Design review of a minibinder against a RusA family endodeoxyribonuclease

The target was a RusA family crossover junction endodeoxyribonuclease from Enterobacteriaceae.

Target sequence: MAVYNILPIGKPRMTHADKWKKCPEVMRYWAFYDHVRLLGICMPESNSYASFILLMPKSWNKKKRAELNGQHHQGKPDLDNLMECLMEALFEDDTHIWDSRVTKLWGENGQIIIRESE

Starting binder sequence: MSEREVERLERALERAATTLREIRAAGGDEEVIPYEQYIEAVLRIDPSDPEYEEVLRRARALVEFVRRLQ

Predicted complex (target, then binder):
């Protein structure tokens, strides 16, 4: 099991050939991209289990935070956007040769947790 | 990239990280966390990393972006 202290983000909507723009969404994308690669995050080609731990909102009171910490995250960003953003950072080319289970959870800190089967 | 240029960029990254922490501490946007985490990682980059020059180039762009947030 590997725990990476990196806040998961969803892939931003990049319209109008936006890859070279210096707006907040694009800058976060490249910061995440480089950070994943600098951390050396590795994803097994098959039998992997990835958990995206998303930061609980500051607006939640103490009771709500205690109740939902570690529970399923039901909201934005969508799971497919999170996975897409991570996969683009890990691979230059098609990566559909691996088998993976993904989950999206609330947490105190942003993390990506990679677990291998066995 | 020259040693002097790297040193200037490192100092600029440290200042950018401080700015981002102040923004977040002032009740600001938690959306700056990815920038903070990235800067911390870049400051530890090994010069032998095959992506070293590309990462430093993007880090320079991030420094400029953070300056515009002020």
């Amino acid at each position: 099991m590997a725990v990476y202290n990196i806040l998961p983000i969803g892939k931003p909507r990049m319209t109008h050939a936006d890859k070279w723009k210096k707006c907040p969404e694009v800058m976060r994308y490249w910061a995440f991209y480089d950070h994943v690669r600098l951390l050396g995050i590795c994803m097994p080609e098959s039998n992997s289990y990835a958990s995206f731990i998303l930061l609980m909102p500051k607006s939640w009171n103490k009771k709500k935070r205690a109740e939902l910490n570690g529970q399923h995250h039901q909201g934005k960003p969508d799971l497919d956007n999170l996975m897409e953003c991570l996969m683009e950072a890990l691979f230059e080319d098609d990566t559909h040769i691996w088998d993976s289970r993904v989950t999206k959870l609330w947490g105190e800190n942003g993390q990506i947790i990679i677990r291998e089967s066995e | 990239m020259s040693e002097r240029e790297v040193e200037r960029l490192e100092r600029a990254l440290e200042r950018a990280a401080t700015t981002l922490r102040e923004i977040r501490a002032a009740g600001g946007d938690e959306e700056v966390i990815p920038y903070e985490q990235y800067i911390e990682a870049v400051l530890r980059i090994d010069p032998s990393d095959p992506e070293y020059e590309e990462v430093l180039r993007r880090a320079r762009a991030l420094v400029e972006f953070v300056r515009r947030l002020q």

Every structure and every effect on binding described here was predicted computationally, and none was measured.

Step 1. The binder changes E30K and Q37N, both in helix 2, were predicted to impair binding severely. In the parent sequence, E30 lay against target L55 and K58, while Q37 touched target I6 and H35 and hydrogen-bonded to the backbone of L7. The variant could not be placed reliably on the target. A lysine might have repelled target K58, and the shorter asparagine might have fallen short of the backbone, but the two effects were not separated. Neither change was kept.

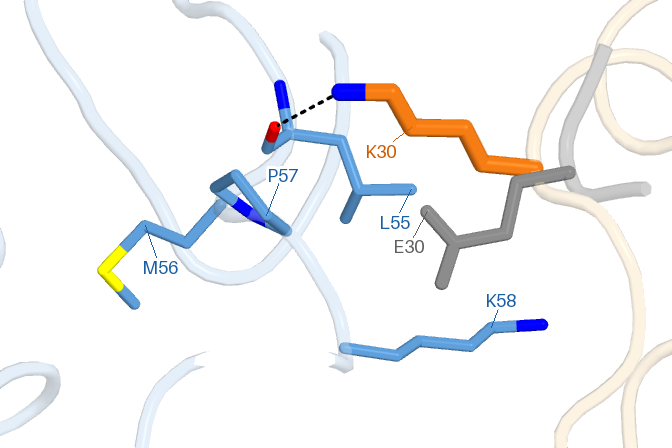
Binder change E30K beside target L55, M56, P57 and K58, with the old side chain in gray, the new one in orange and target residues in blue. Dashes in these pictures mark polar contacts in a single prediction; the text counts only contacts that most of the models share.

Step 2. With Y35E and R58K in the binder, predicted affinity fell sharply. Y35 had rested on target M27 and R28, with hydrogen bonds to R28 and the backbone of P24. R58, in helix 3, had leaned on target W30 and formed a salt bridge with D34. No dependable bound arrangement emerged. Lysine preserved the charge at 58 but lacked arginine's flat end group, and glutamate removed the ring at 35, so either could have contributed. The parent sequence stood.

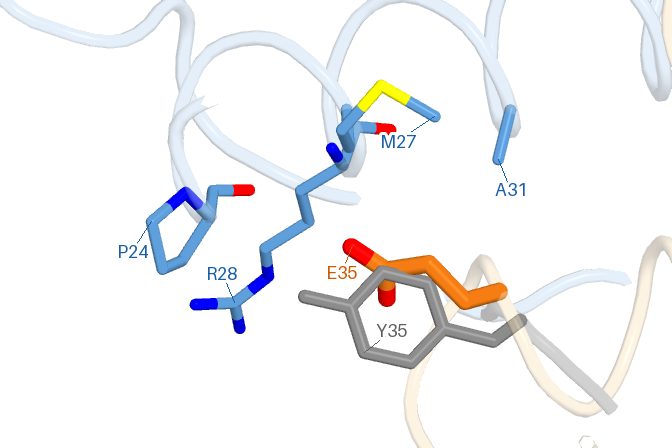
Binder change Y35E with target P24, M27, R28 and A31.

Step 3. The predicted effect of binder E30Y alone was strongly negative, and it was dropped. The glutamate's contacts with target L55 and K58 gave way to an uncertain complex. As in step 1, an acidic group next to a target lysine had been removed, although the bulk of the ring may also have mattered.

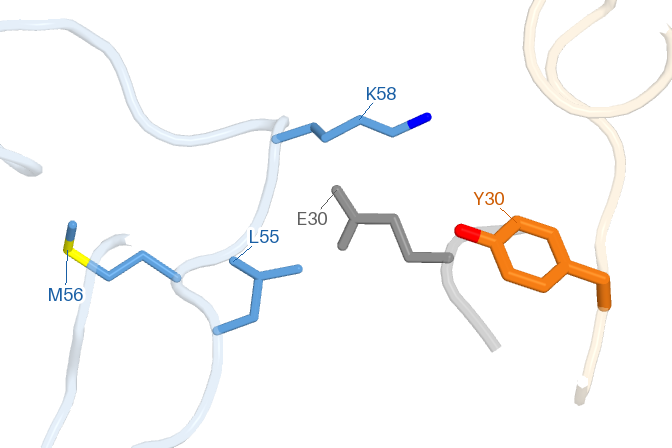
Binder change E30Y, laid onto the parent's pose, near target L55, M56 and K58.

Step 4. V55K, in binder helix 3, was predicted to impair binding. The valine had only grazed target D34 and L38, whereas the lysine formed a salt bridge with D34 and lay along L38. However, binder E51 lost its salt bridge to target R37, and binder R58 lost contact with target W30. The new ion pair apparently did not repay the disturbance to its neighbours, and valine stayed.

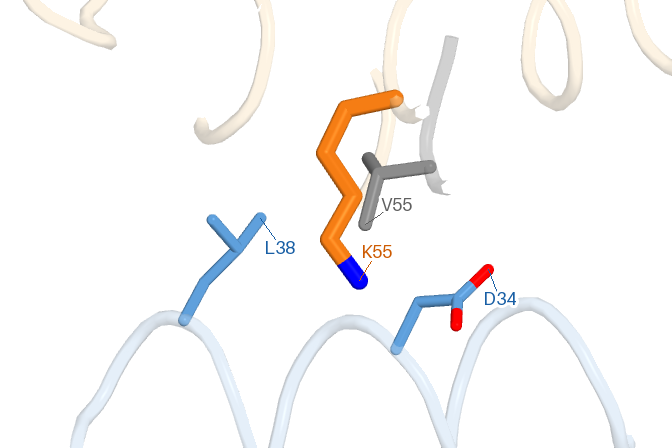
Binder change V55K with target D34 and L38.

Step 5. Predicted affinity fell with V42I in binder helix 2. Both side chains made only glancing contact with target L38, so the extra carbon gained nothing visible. Elsewhere, hydrogen bonds disappeared between binder Y35 and target R28, and between binder R68 and the backbone of target K22. The larger residue may have shifted how the helices sat. It was not retained.

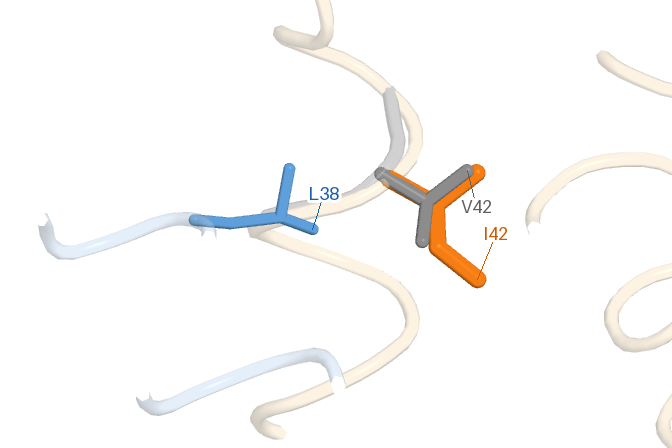
Binder change V42I beside target L38.

Step 6. Together, binder Y35Q and Y38N had a strongly negative predicted effect. Y35 had covered target M27 and R28, and Y38, a helical turn along, had lain against target A31, D34 and H35 while hydrogen-bonding to D34. With amides replacing both rings, no reliable complex was found. Smaller polar groups probably could not cover this stretch of target helix, and both changes were discarded.

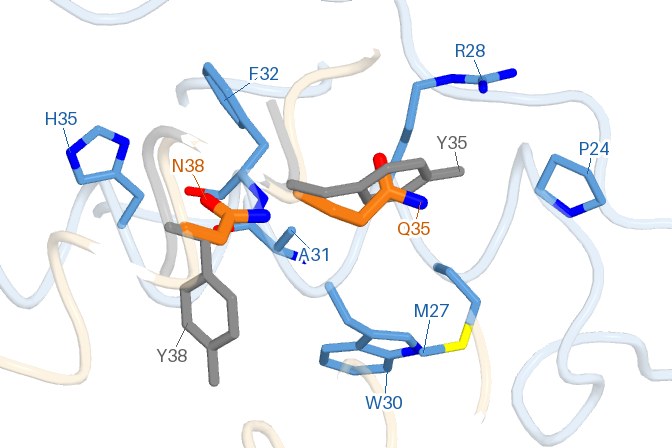
Binder changes Y35Q and Y38N, laid onto the parent's pose, with target residues including M27, R28, A31 and H35.

Step 7. The binder pair Y35E and Q37L was predicted to impair binding greatly and was set aside. The variant had no well-defined position on the target. Besides the loss of the ring over target M27 and R28, leucine offered no amide to hydrogen-bond with the backbone of target L7, as Q37 had done. The share due to each change was unknown.

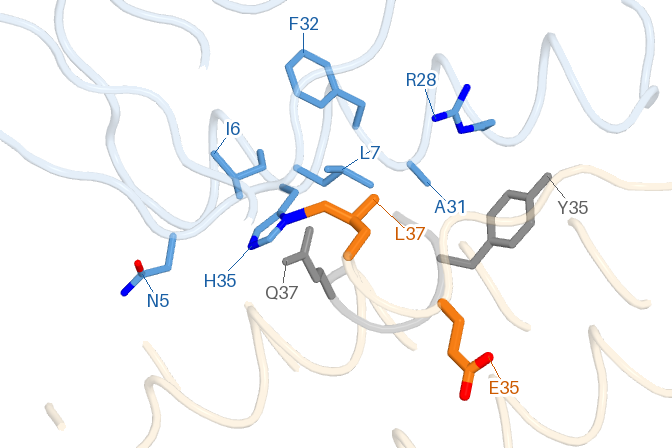
Binder changes Q37L and Y35E with target residues including I6, L7, R28 and H35.

Step 8. When the binder carried Y38I and D49Y, predicted affinity fell steeply. Y38 had spanned target A31, D34 and H35, whereas the loop residue D49 had scarcely reached target L38. The new complex was too uncertain to interpret. Trading a broad ring for a branched aliphatic group at 38 seemed the likelier cause, though a role for D49Y was not excluded. The parent sequence was unchanged.

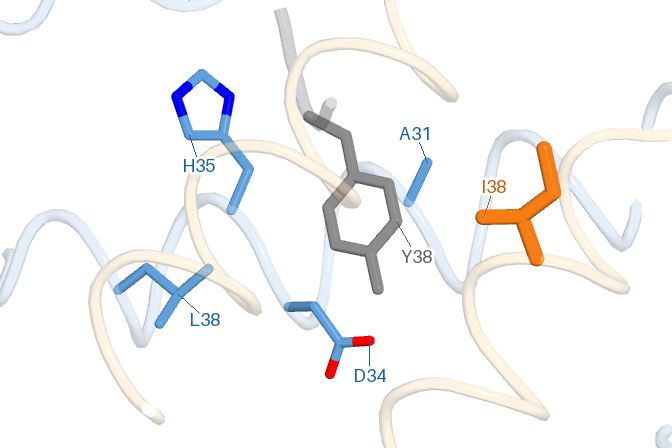
Binder change Y38I, laid onto the parent's pose, with target A31, D34, H35 and L38.

Step 9. On its own, binder Y35E was predicted to impair binding severely, and it was rejected. The tyrosine had engaged target P24, M27 and R28, but glutamate gave no trustworthy placement despite the nearby arginine. This change was therefore enough to account for the losses in steps 2 and 7, leaving the effects of its partners there unresolved. The site appeared to need a ring's nonpolar surface more than a complementary charge.

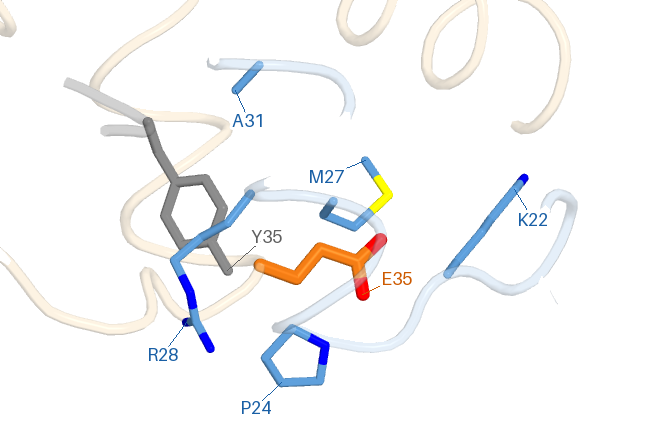
Binder change Y35E, laid onto the parent's pose, with target K22, P24, M27, R28 and A31.

Step 10. A61D, in binder helix 3, was predicted to improve binding. Alanine had only brushed target K22 and M27, while aspartate reached K22 and formed a salt bridge with it. Unlike the ion pair in step 4, this one came without losses elsewhere, which probably explained the gain. A61D became part of the parent sequence.

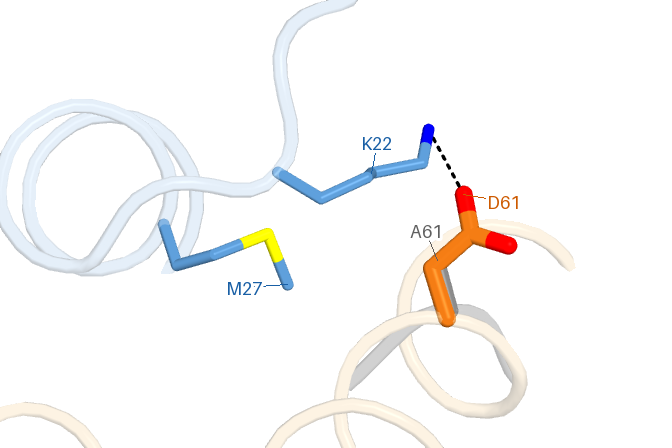
Binder change A61D with target K22 and M27.

Step 11. For binder E31R and L62R, the predicted effect was negative. E31 had formed a salt bridge with target R28, and arginine instead brought like charges together. At 62, the leucine's contact with target M27 was exchanged for contact with W30 and a salt bridge to D34. Binder R58 lost those same interactions, suggesting competition between the arginines, and binder E51 lost its bridge to target R37. Binder Y35 gained contact with target A31 and a hydrogen bond to the R28 backbone, evidently too little to compensate. Neither change was carried forward.

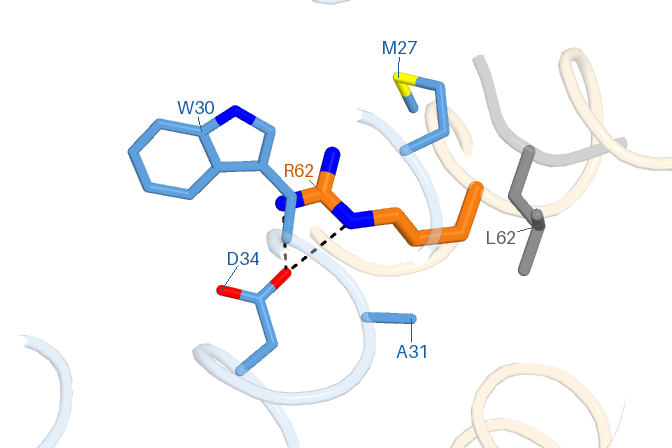
Binder change L62R with target M27, W30, A31 and D34.

Step 12. Binder V42Y made predicted affinity fall sharply. Where valine had just skimmed target L38, tyrosine pressed against target D34 and hydrogen-bonded to it. Binder Y38 gained contacts with target R28 and F32, and binder E30 bonded to the backbone of target K58. Meanwhile, binder I33 came away from target L7, and binder E31 and P34 lost their packing against target R28. The ring seemed to have displaced helix 2, consistent with the smaller penalty for isoleucine here. Valine was kept.

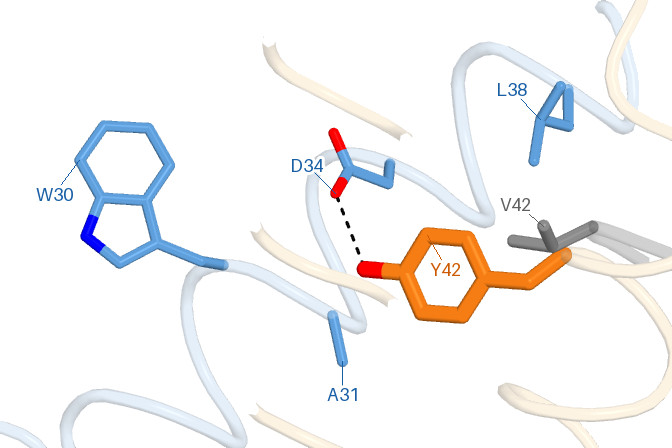
Binder change V42Y with target W30, A31, D34 and L38.

Step 13. Combining Q37L and D49E in the binder had a strongly negative predicted effect, and the pair was dropped. No convincing complex was obtained. D49E preserved the charge of a residue that had hardly touched target L38, so suspicion fell mainly on losing the hydrogen bond from Q37 to the backbone of target L7. That remained an inference, since Q37L was not tested alone.

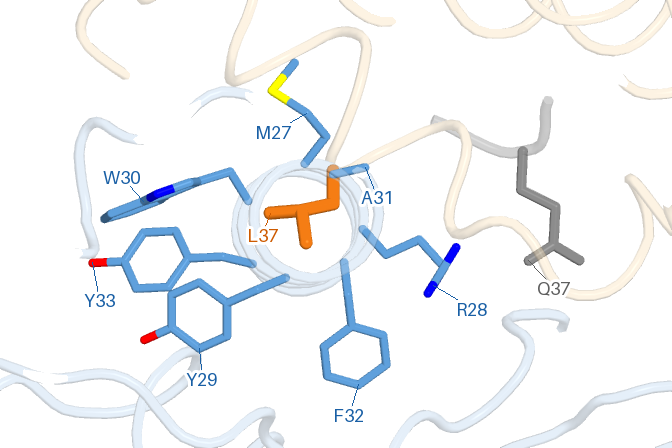
Binder change Q37L, laid onto the parent's pose, with target residues M27 through Y33.

Step 14. With Y35F and L62M in the binder, predicted affinity rose. Phenylalanine gave up the tyrosine's hydrogen bonds but stayed on target M27 and R28 and added A31. Methionine kept the leucine's contact with target M27 and also reached A31. Binder Y38 lost its hydrogen bond to target D34. Fuller nonpolar coverage of M27 and A31 plausibly outweighed the lost bonds, though neither change could be credited alone. Both joined A61D in the parent sequence.

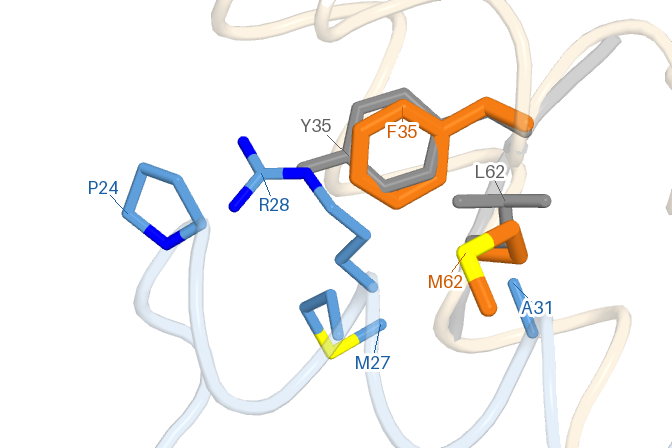
Binder changes Y35F and L62M with target P24, M27, R28 and A31.

Step 15. D29E, in a binder loop, left predicted affinity essentially unchanged. Neither acid held a steady contact with the target, which fitted the neutral outcome. Binder E31 lost its packing against target R28 at no clear cost. The change was not adopted.

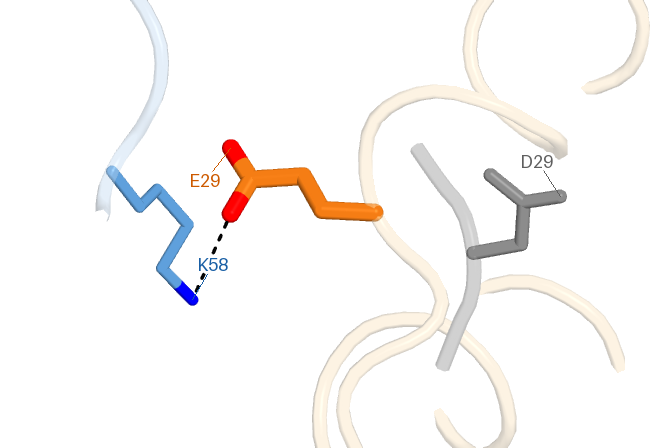
Binder change D29E near target K58, with the parent binder laid onto the new pose.

Step 16. The predicted effect of binder E30D and F65Y was about neutral. In this parent sequence, E30 made only faint contact with target L55 through K58, whereas aspartate settled against L55 and formed a salt bridge with K58. Tyrosine at 65 covered target P24 and M27 as phenylalanine had. Both changes conserved the side chain's character, and the contacts did not explain why the added bridge brought no gain. Neither was kept.

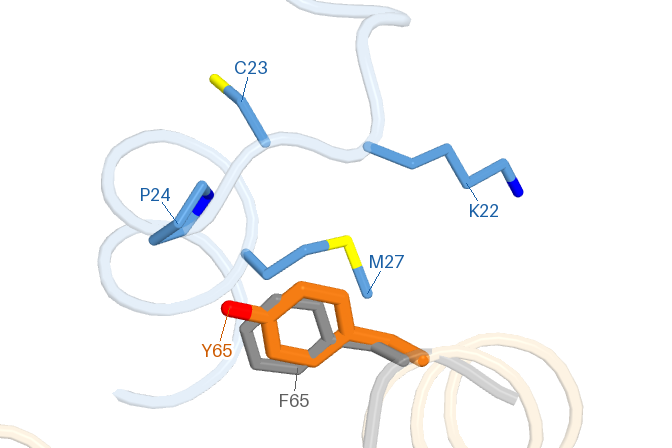
Binder change F65Y with target K22, C23, P24 and M27.

Step 17. Binder Y38R was predicted to impair binding. Arginine retained the tyrosine's contacts with target A31 and D34, added H35 and formed a salt bridge with D34. However, binder Q37 and A41 lost contact with target H35, and binder I45 left target L38. As in step 4, a new positive charge at D34 appeared to cost more in surrounding contacts than it supplied. Tyrosine stayed.

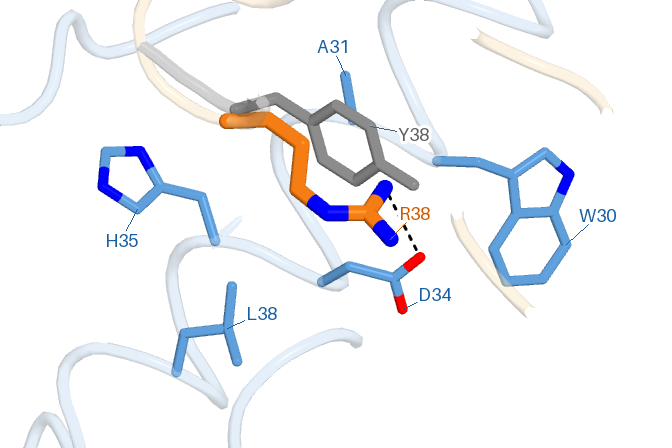
Binder change Y38R with target W30, A31, D34, H35 and L38.

The best design carried Y35F, A61D and M62 from the L62M change. Its interface was modelled with confidence, and it was predicted to bind better than the starting sequence.

Final binder sequence: MSEREVERLERALERAATTLREIRAAGGDEEVIPFEQYIEAVLRIDPSDPEYEEVLRRARDMVEFVRRLQ

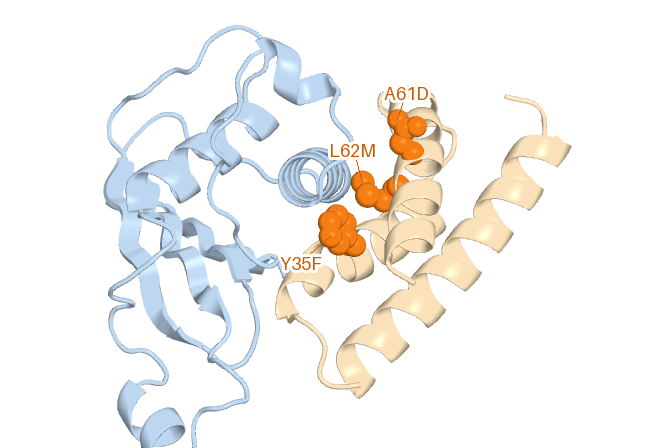
The whole final complex, with the target in pale blue, the binder in pale orange and the side chains from Y35F, A61D and L62M as orange spheres.

Overall, the predictions favored a binder whose second and third helices covered the target helix from P24 to L38 with a largely nonpolar centre. Binder F35 and M62 shared target M27 and A31, binder Y38 lay over target A31 and D34, and either phenylalanine or tyrosine at binder 65 covered target P24 and M27. Alongside, binder I33 and P34 met target L7, and binder Q37 bonded to its backbone. Glutamine looked worth preserving there, although it was only ever replaced together with another residue.

Around that centre, the predictions favored complementary charges: binder D61 with target K22, binder E31 with target R28, binder R58 with target D34, binder E51 with target R37, and an acid at binder 30 near target K58. They disfavored glutamate at binder 35, loss of the ring at 38, tyrosine at 30 and the larger replacements for valine at 42. Variants that added a positive charge near target D34, from binder 38, 55 or 62, each gained a salt bridge, gave up established contacts and had lower predicted affinity.